# Substitutions in a nanobody against a Streptomyces primase/polymerase domain

The nanobody covers a hydrophobic helix and its neighbouring loops on the target, a Streptomyces protein containing a bifunctional DNA primase/polymerase N-terminal domain. Every structure and binding outcome described here is computed rather than measured.

Target sequence: MLPAAQLASRPLNVKVGADFDIVVLPEEQARKAVDALAHCRPHPIGAAMARRSEWVLFLPPGSGLGAQWPTPARHFDSGTLQVPPLLTVCEEPRWVRLGNTVHGGRAYTAPLVLHPLLPLLG

Starting nanobody: QVQLVESGGGLVQAGGSLRLSCAASGSTFSSYIMGWYRQAPGKQRDFLAVITTDGGTYYADSVKGRFTISRDNAKNTAYLQMNSLKVEDTAVYYCAADRGLYNGAPYWGQGTQVTVSS

Predicted complex (target, then binder):
Amino acid sequence: MLPAAQLASRPLNVKVGADFDIVVLPEEQARKAVDALAHCRPHPIGAAMARRSEWVLFLPPGSGLGAQWPTPARHFDSGTLQVPPLLTVCEEPRWVRLGNTVHGGRAYTAPLVLHPLLPLLG
Amino acid sequence: QVQLVESGGGLVQAGGSLRLSCAASGSTFSSYIMGWYRQAPGKQRDFLAVITTDGGTYYADSVKGRFTISRDNAKNTAYLQMNSLKVEDTAVYYCAADRGLYNGAPYWGQGTQVTVSS
Repeated sequence: MLPAAQLASRPLNVKVGADFDIVVLPEEQARKAVDALAHCRPHPIGAAMARRSEWVLFLPPGSGLGAQWPTPARHFDSGTLQVPPLLTVCEEPRWVRLGNTVHGGRAYTAPLVLHPLLPLLG
Repeated sequence: QVQLVESGGGLVQAGGSLRLSCAASGSTFSSYIMGWYRQAPGKQRDFLAVITTDGGTYYADSVKGRFTISRDNAKNTAYLQMNSLKVEDTAVYYCAADRGLYNGAPYWGQGTQVTVSS
């Protein structure tokens, strides 16, 4: 589970497609998506980590929708991802959204909101 | 444990209209994000429309102005009104639901066939 990896004392390799899928997209597009949805309750964008100029968004497993994901975003349902601890001193990768379950937010991004939004962001 | 059942599909001439319904089971329908996708044989699913819990709507460019998504929370039903239908709209139409605060995969209906004849 993604929350267990966030609470670990060291980076963990986690399997993509088991407990979550991911969408990787440029940081600029990810920030536009967060801003465009700022008034939604709960915020439809959940946990995200940044590396280089991209964000990795965590989505429920099976979130490919059987659909094409609009470039430059890419959906993945397999592979391995290194996930940093919540309290990391490293700048890459780093958490940029925690999927804050403490405040009743979404842990994972809503694919039915993200997928339609991406073409509208440029 | 949401079940979605689409209805209203069928055969229609180009230029015609159809209204699709998606009936949802469950007591929390008002908290669902509802969407419509379609899939022609041999293709991936295409996004058509989504309606959020607060009633915001978003459409694919290919259907904007012709299709309208709506919801009736009292009837636990989402709708897709399809006007000015074209032969290229022929597909199986699927509704989908995201339960909002619950972080599981989207639910999908079994689909309803829409066939547009020239």

Numbering runs sequentially along each chain, without an antibody scheme. Residues belong to the binder unless assigned to the target. Each mutant derives from, and is compared with, the best design so far, called the working design.

## 1. I33Y+A96Y+A105I

In this binder, I33Y+A96Y+A105I is predicted to reduce binding sharply. Originally, Ile33 and Ala96 lie against target Val113 and Leu112, while Ala105 grazes target Pro60 and Pro61. The mutant has no reliable pose. Crowding is plausible, since all three side chains grow, but none can be blamed individually.

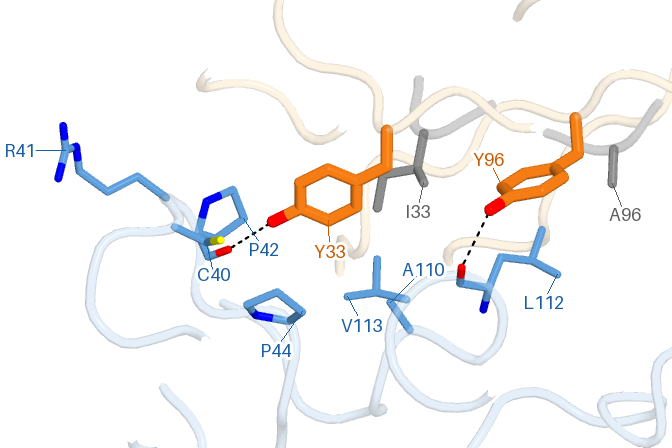
I33Y and A96Y near target Leu112 and Val113, with old side chains gray, new ones orange and target residues blue. Here and below, any dashes link polar atoms that lie close in one sampled model; the discussion ignores those that don't recur across predictions.

## 2. G100R+G104D+A105Y

The predicted affinity of G100R+G104D+A105Y comes out far behind the working design. In CDR3, the Gly100 backbone hydrogen-bonds to target Arg106, and Gly104 and Ala105 skim target Pro60. No convincing complex forms. Replacing two glycines may restrict the loop, and Arg100 could repel the target arginine.

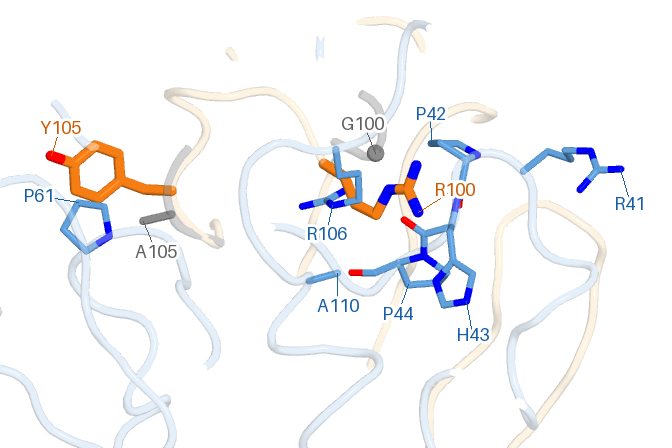
G100R and A105Y overlaid on the earlier pose, near target Pro61 and Arg106.

## 3. D98F+N103V

The predicted affinity class for D98F+N103V is severely compromised. Asp98 forms a salt bridge with target Arg106, and Asn103 rests on target Tyr108. The mutant cannot be placed confidently. Phenylalanine cannot supply the charge pair, a likely cost, although the valine may also contribute.

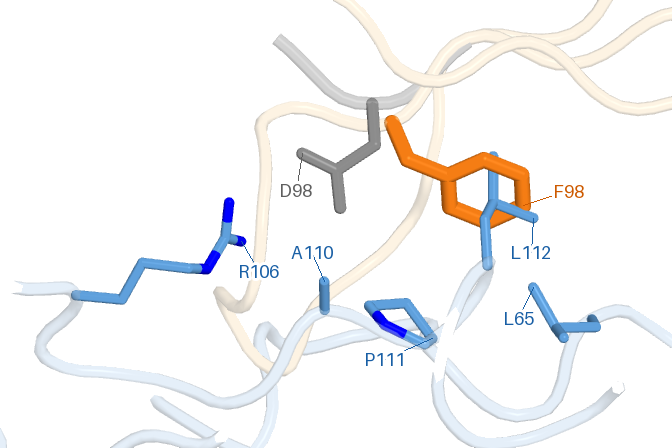
D98F overlaid on the earlier pose, near target Arg106 and Leu112.

## 4. I33L+A97L

I33L+A97L boosts predicted binding and becomes the working design. Leu33 in CDR1 keeps the isoleucine's contact with target Val113 and adds target Leu112, which Leu97, like the alanine, only brushes. Tyr32 and Tyr37 gain packing, while Val50 leaves target Pro116. The hydrophobic contacts shift, but neither substitution can be credited alone.

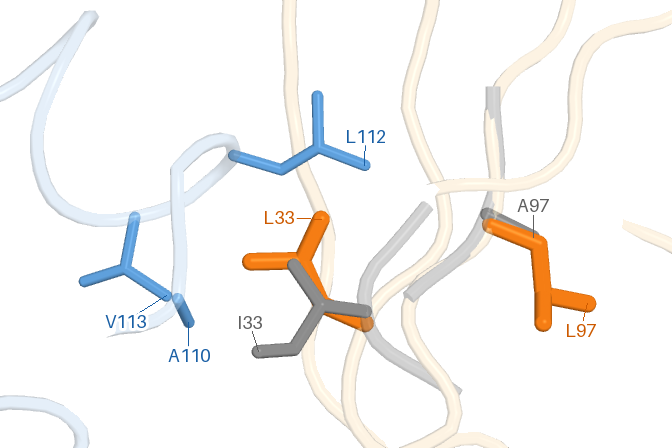
I33L and A97L beside target Leu112 and Val113.

## 5. Y32A+Y58H+A105R

Set against the working design, Y32A+Y58H+A105R falls far behind in computed affinity. Tyr32 covers target Pro42, Pro44 and Val113, Tyr58 meets target Leu120, and Ala105 borders the target's Pro60 loop. No dependable pose remains, perhaps because hydrophobic surface is lost while a bulky charge arrives.

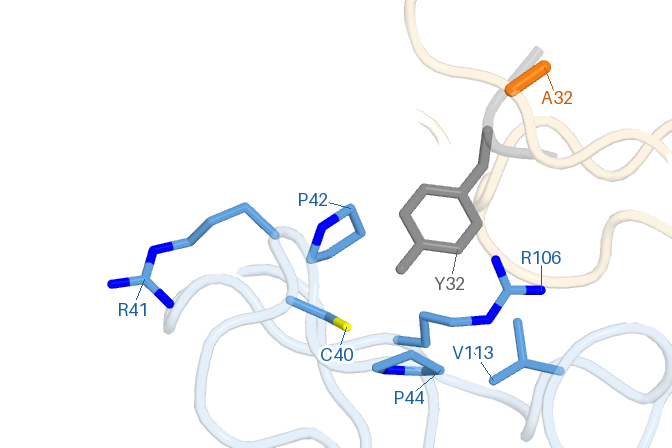
Y32A near target Pro42, Pro44 and Val113.

## 6. D98E

For D98E, predicted affinity is heavily compromised. Asp98 pairs with target Arg106, and glutamate retains its charge with one extra methylene, yet the mutant yields no trustworthy pose. Charge alone is apparently insufficient in this background, and the contacts do not reveal why.

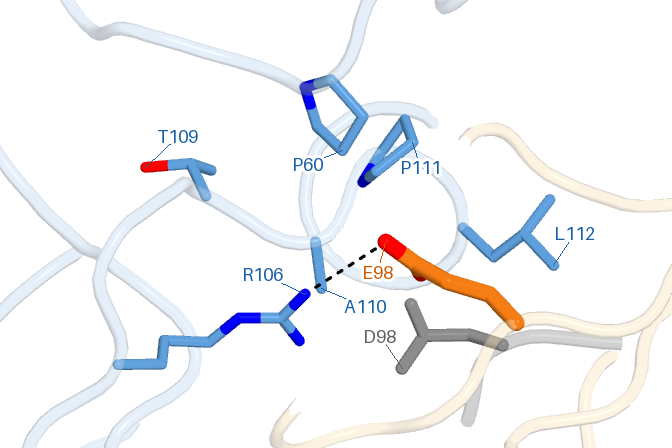
D98E near target Arg106 and Leu112.

## 7. N103D

N103D does not appreciably alter predicted binding and is not retained. Packing at this position moves from target Tyr108 to target Ala107. Arg45 gains contact with target Gly66 as Tyr32 loses target Pro44. An acid of similar size seems to be tolerated here.

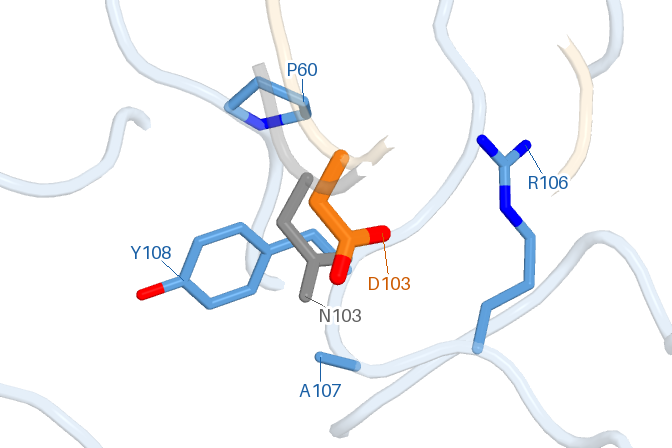
N103D beside target Ala107 and Tyr108.

## 8. Y58I+Y102R+N103D

The modelled affinity of Y58I+Y102R+N103D comes out ahead, and all three substitutions are carried forward. In CDR2, Ile58 extends the tyrosine's contact with target Leu120 to target Pro116, which Val50 also regains. Arg102 hydrogen-bonds to target Thr101, whereas Tyr102 merely brushed target Arg106. Asp103 leaves target Tyr108 and grazes target Pro60. Because N103D alone was neutral, the gain probably involves one or both of its companions.

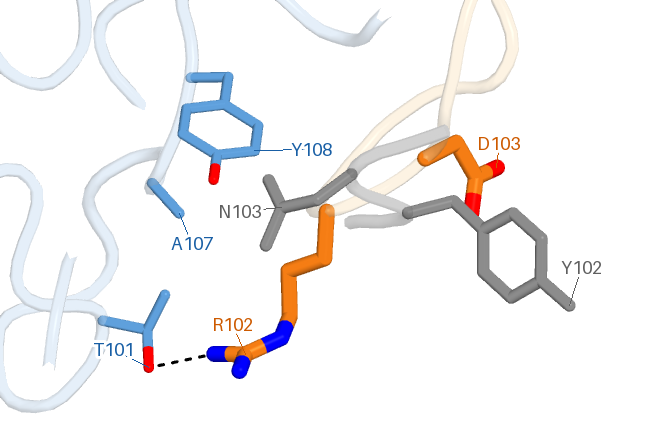
N103D and Y102R near target Thr101, Ala107 and Tyr108.

## 9. Y32K

Predicted affinity for Y32K is essentially unaltered, and tyrosine stays. Tyr32 no longer touches the target consistently in this working design, and neither does lysine, which probably explains the tolerance.

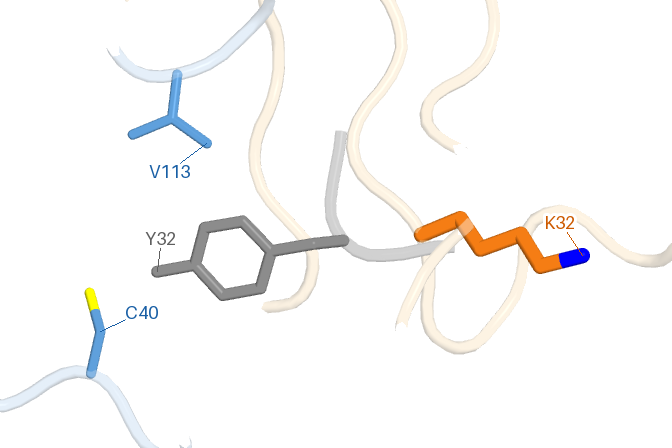
Y32K with target Cys40 and Val113.

## 10. I58F+A96W+L101E

In this binder, I58F+A96W+L101E reduces expected binding. The pose changes: Phe58 exchanges target Pro116 and Leu120 for target Leu37 and Leu117, and Trp96 reaches target Val113 as well as Leu112. Glu101 gives up the leucine's packing on target Pro42. The larger rings may displace the nanobody, although the glutamate's share is unresolved.

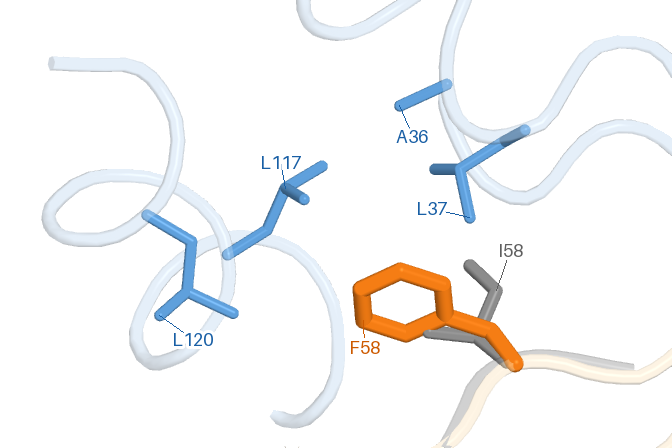
I58F near target Leu37, Leu117 and Leu120, with the old binder overlaid on the new pose.

## 11. I58V+G104A+P106F

The computed affinity of I58V+G104A+P106F trails the working design by a wide margin. Pro106 nestles among target Leu65, Pro111 and Leu112, Ile58 lies on the target helix, and Gly104 skims target Pro60. The mutant lacks a credible pose. Replacing proline and glycine could reshape CDR3, while valine offers less packing surface.

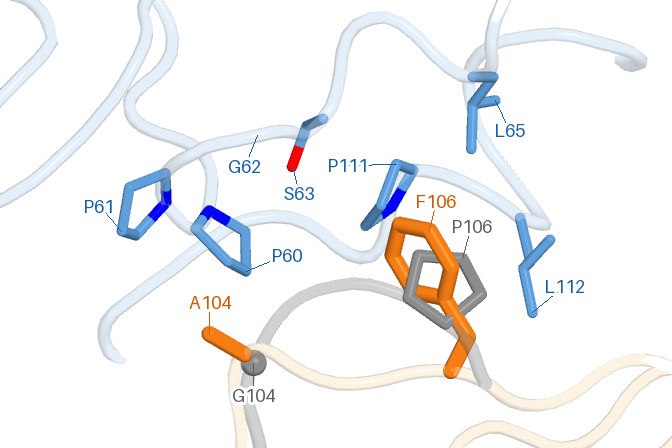
P106F and G104A near target Pro60, Leu65, Pro111 and Leu112.

## 12. D98Y+L101P

The expected affinity class for D98Y+L101P is severely compromised. The substitutions remove the acid paired with target Arg106 and the leucine resting on target Pro42, and no reliable complex emerges. This second aromatic at position 98 is consistent with a need for charge, though proline may also distort the loop.

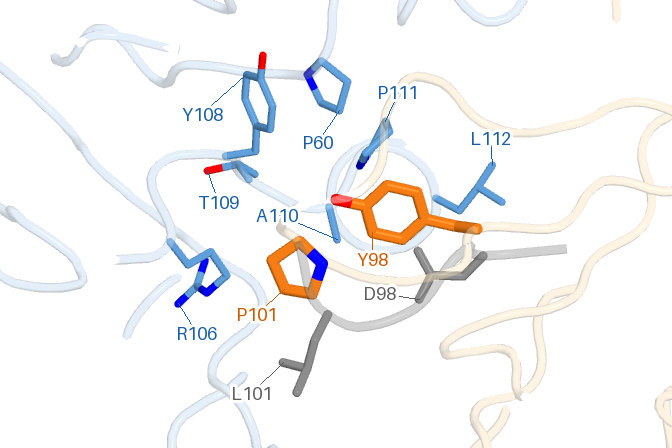
D98Y and L101P near target Arg106, Tyr108 and Leu112.

## 13. L33I

L33I boosts modelled binding and enters the working design. The restored isoleucine touches target Val113 but releases target Leu112, as does Tyr37, so added contact cannot explain the gain. The reversal suggests that A97L drove the improvement in mutant 4, although the background has since changed.

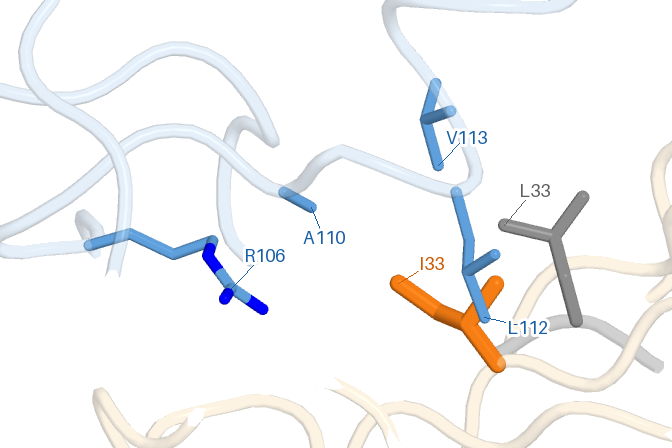
L33I beside target Leu112 and Val113.

## 14. L101Y

The predicted affinity of L101Y comes out about even, and leucine is kept. Tyrosine gives up the packing on target Pro42 and only grazes target Arg106, suggesting that the proline contact contributes little.

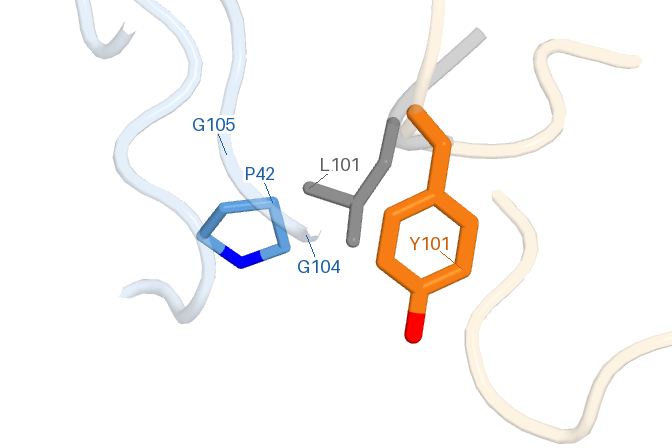
L101Y near target Pro42, Gly104 and Gly105.

## 15. G56I+D98E+R99N

Computed affinity for G56I+D98E+R99N is largely unaltered, so the working design stands. Glu98 preserves the salt bridge to target Arg106, adds packing on target Ala110 and Pro111, and hydrogen-bonds to the backbone of target Leu112. The backbones of Asn99 and Arg102 replace that of Gly100 in binding target Arg106, and Ile56 just reaches target Cys40. Unlike in mutant 6, glutamate is accommodated, presumably owing to other sequence differences.

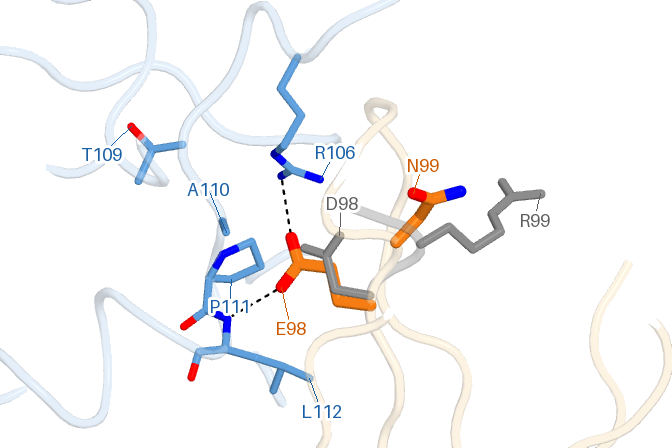
D98E and R99N near target Arg106, Ala110 and Leu112.

## 16. D98E+G100A

D98E+G100A does not noticeably alter predicted binding and is not adopted. Glu98 repeats its contacts from mutant 15. Ala100 loses the glycine's backbone hydrogen bond to target Arg106, but Arg99 supplies one instead. Both mutants tolerating glutamate carry Ile33, Ile58, Arg102 and Asp103, so this background may permit the rearrangement.

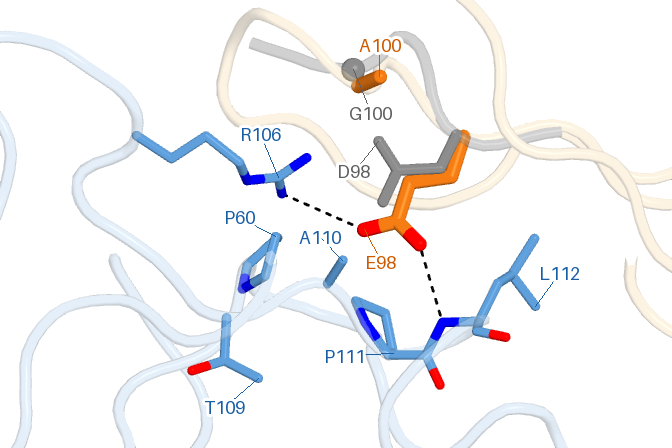
D98E and G100A near target Arg106, Pro111 and Leu112.

## What the target asks of a binder

The best design is mutant 13, carrying Y58I+A97L+Y102R+N103D. It has a confidently modelled interface and is predicted to bind far better than the starting nanobody.

Final sequence: QVQLVESGGGLVQAGGSLRLSCAASGSTFSSYIMGWYRQAPGKQRDFLAVITTDGGTIYADSVKGRFTISRDNAKNTAYLQMNSLKVEDTAVYYCALDRGLRDGAPYWGQGTQVTVSS

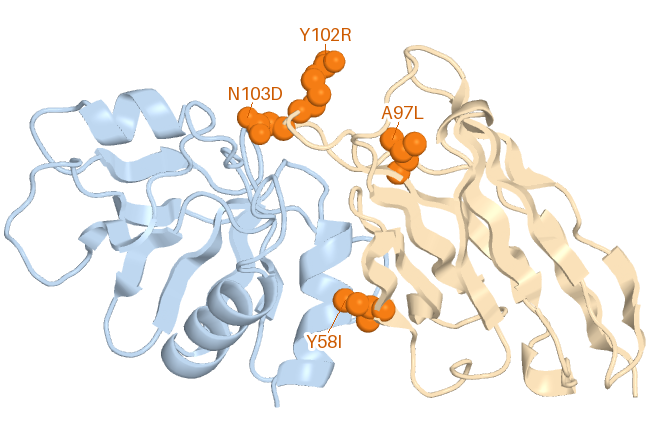
The final complex, with the target pale blue, the binder pale orange and side chains differing from the start as orange spheres.

The predictions favor hydrophobic cover along the target helix: Ile33 on target Val113, Ala96 and Pro106 on target Leu112, and Phe47, Val50 and Ile58 around target Pro116, with Ile58 extending to target Leu117 and Leu120. Leu97 accompanies an improvement despite scant contact. Framework residues Tyr37 and Arg45, never varied, hydrogen-bond to target His115 and the backbone of target Leu65 and Gly66.

They also favor an acid at position 98 facing target Arg106, supported by a CDR3 backbone hydrogen bond. Aspartate is the safer choice, since glutamate depends on context. Lys32, Tyr101 and Asp103 are each tolerated. Substitutions best avoided, though tested only in combinations, are aromatics at 33, 96, 98 and 106, larger residues at 104 and 105, and arginine at 100.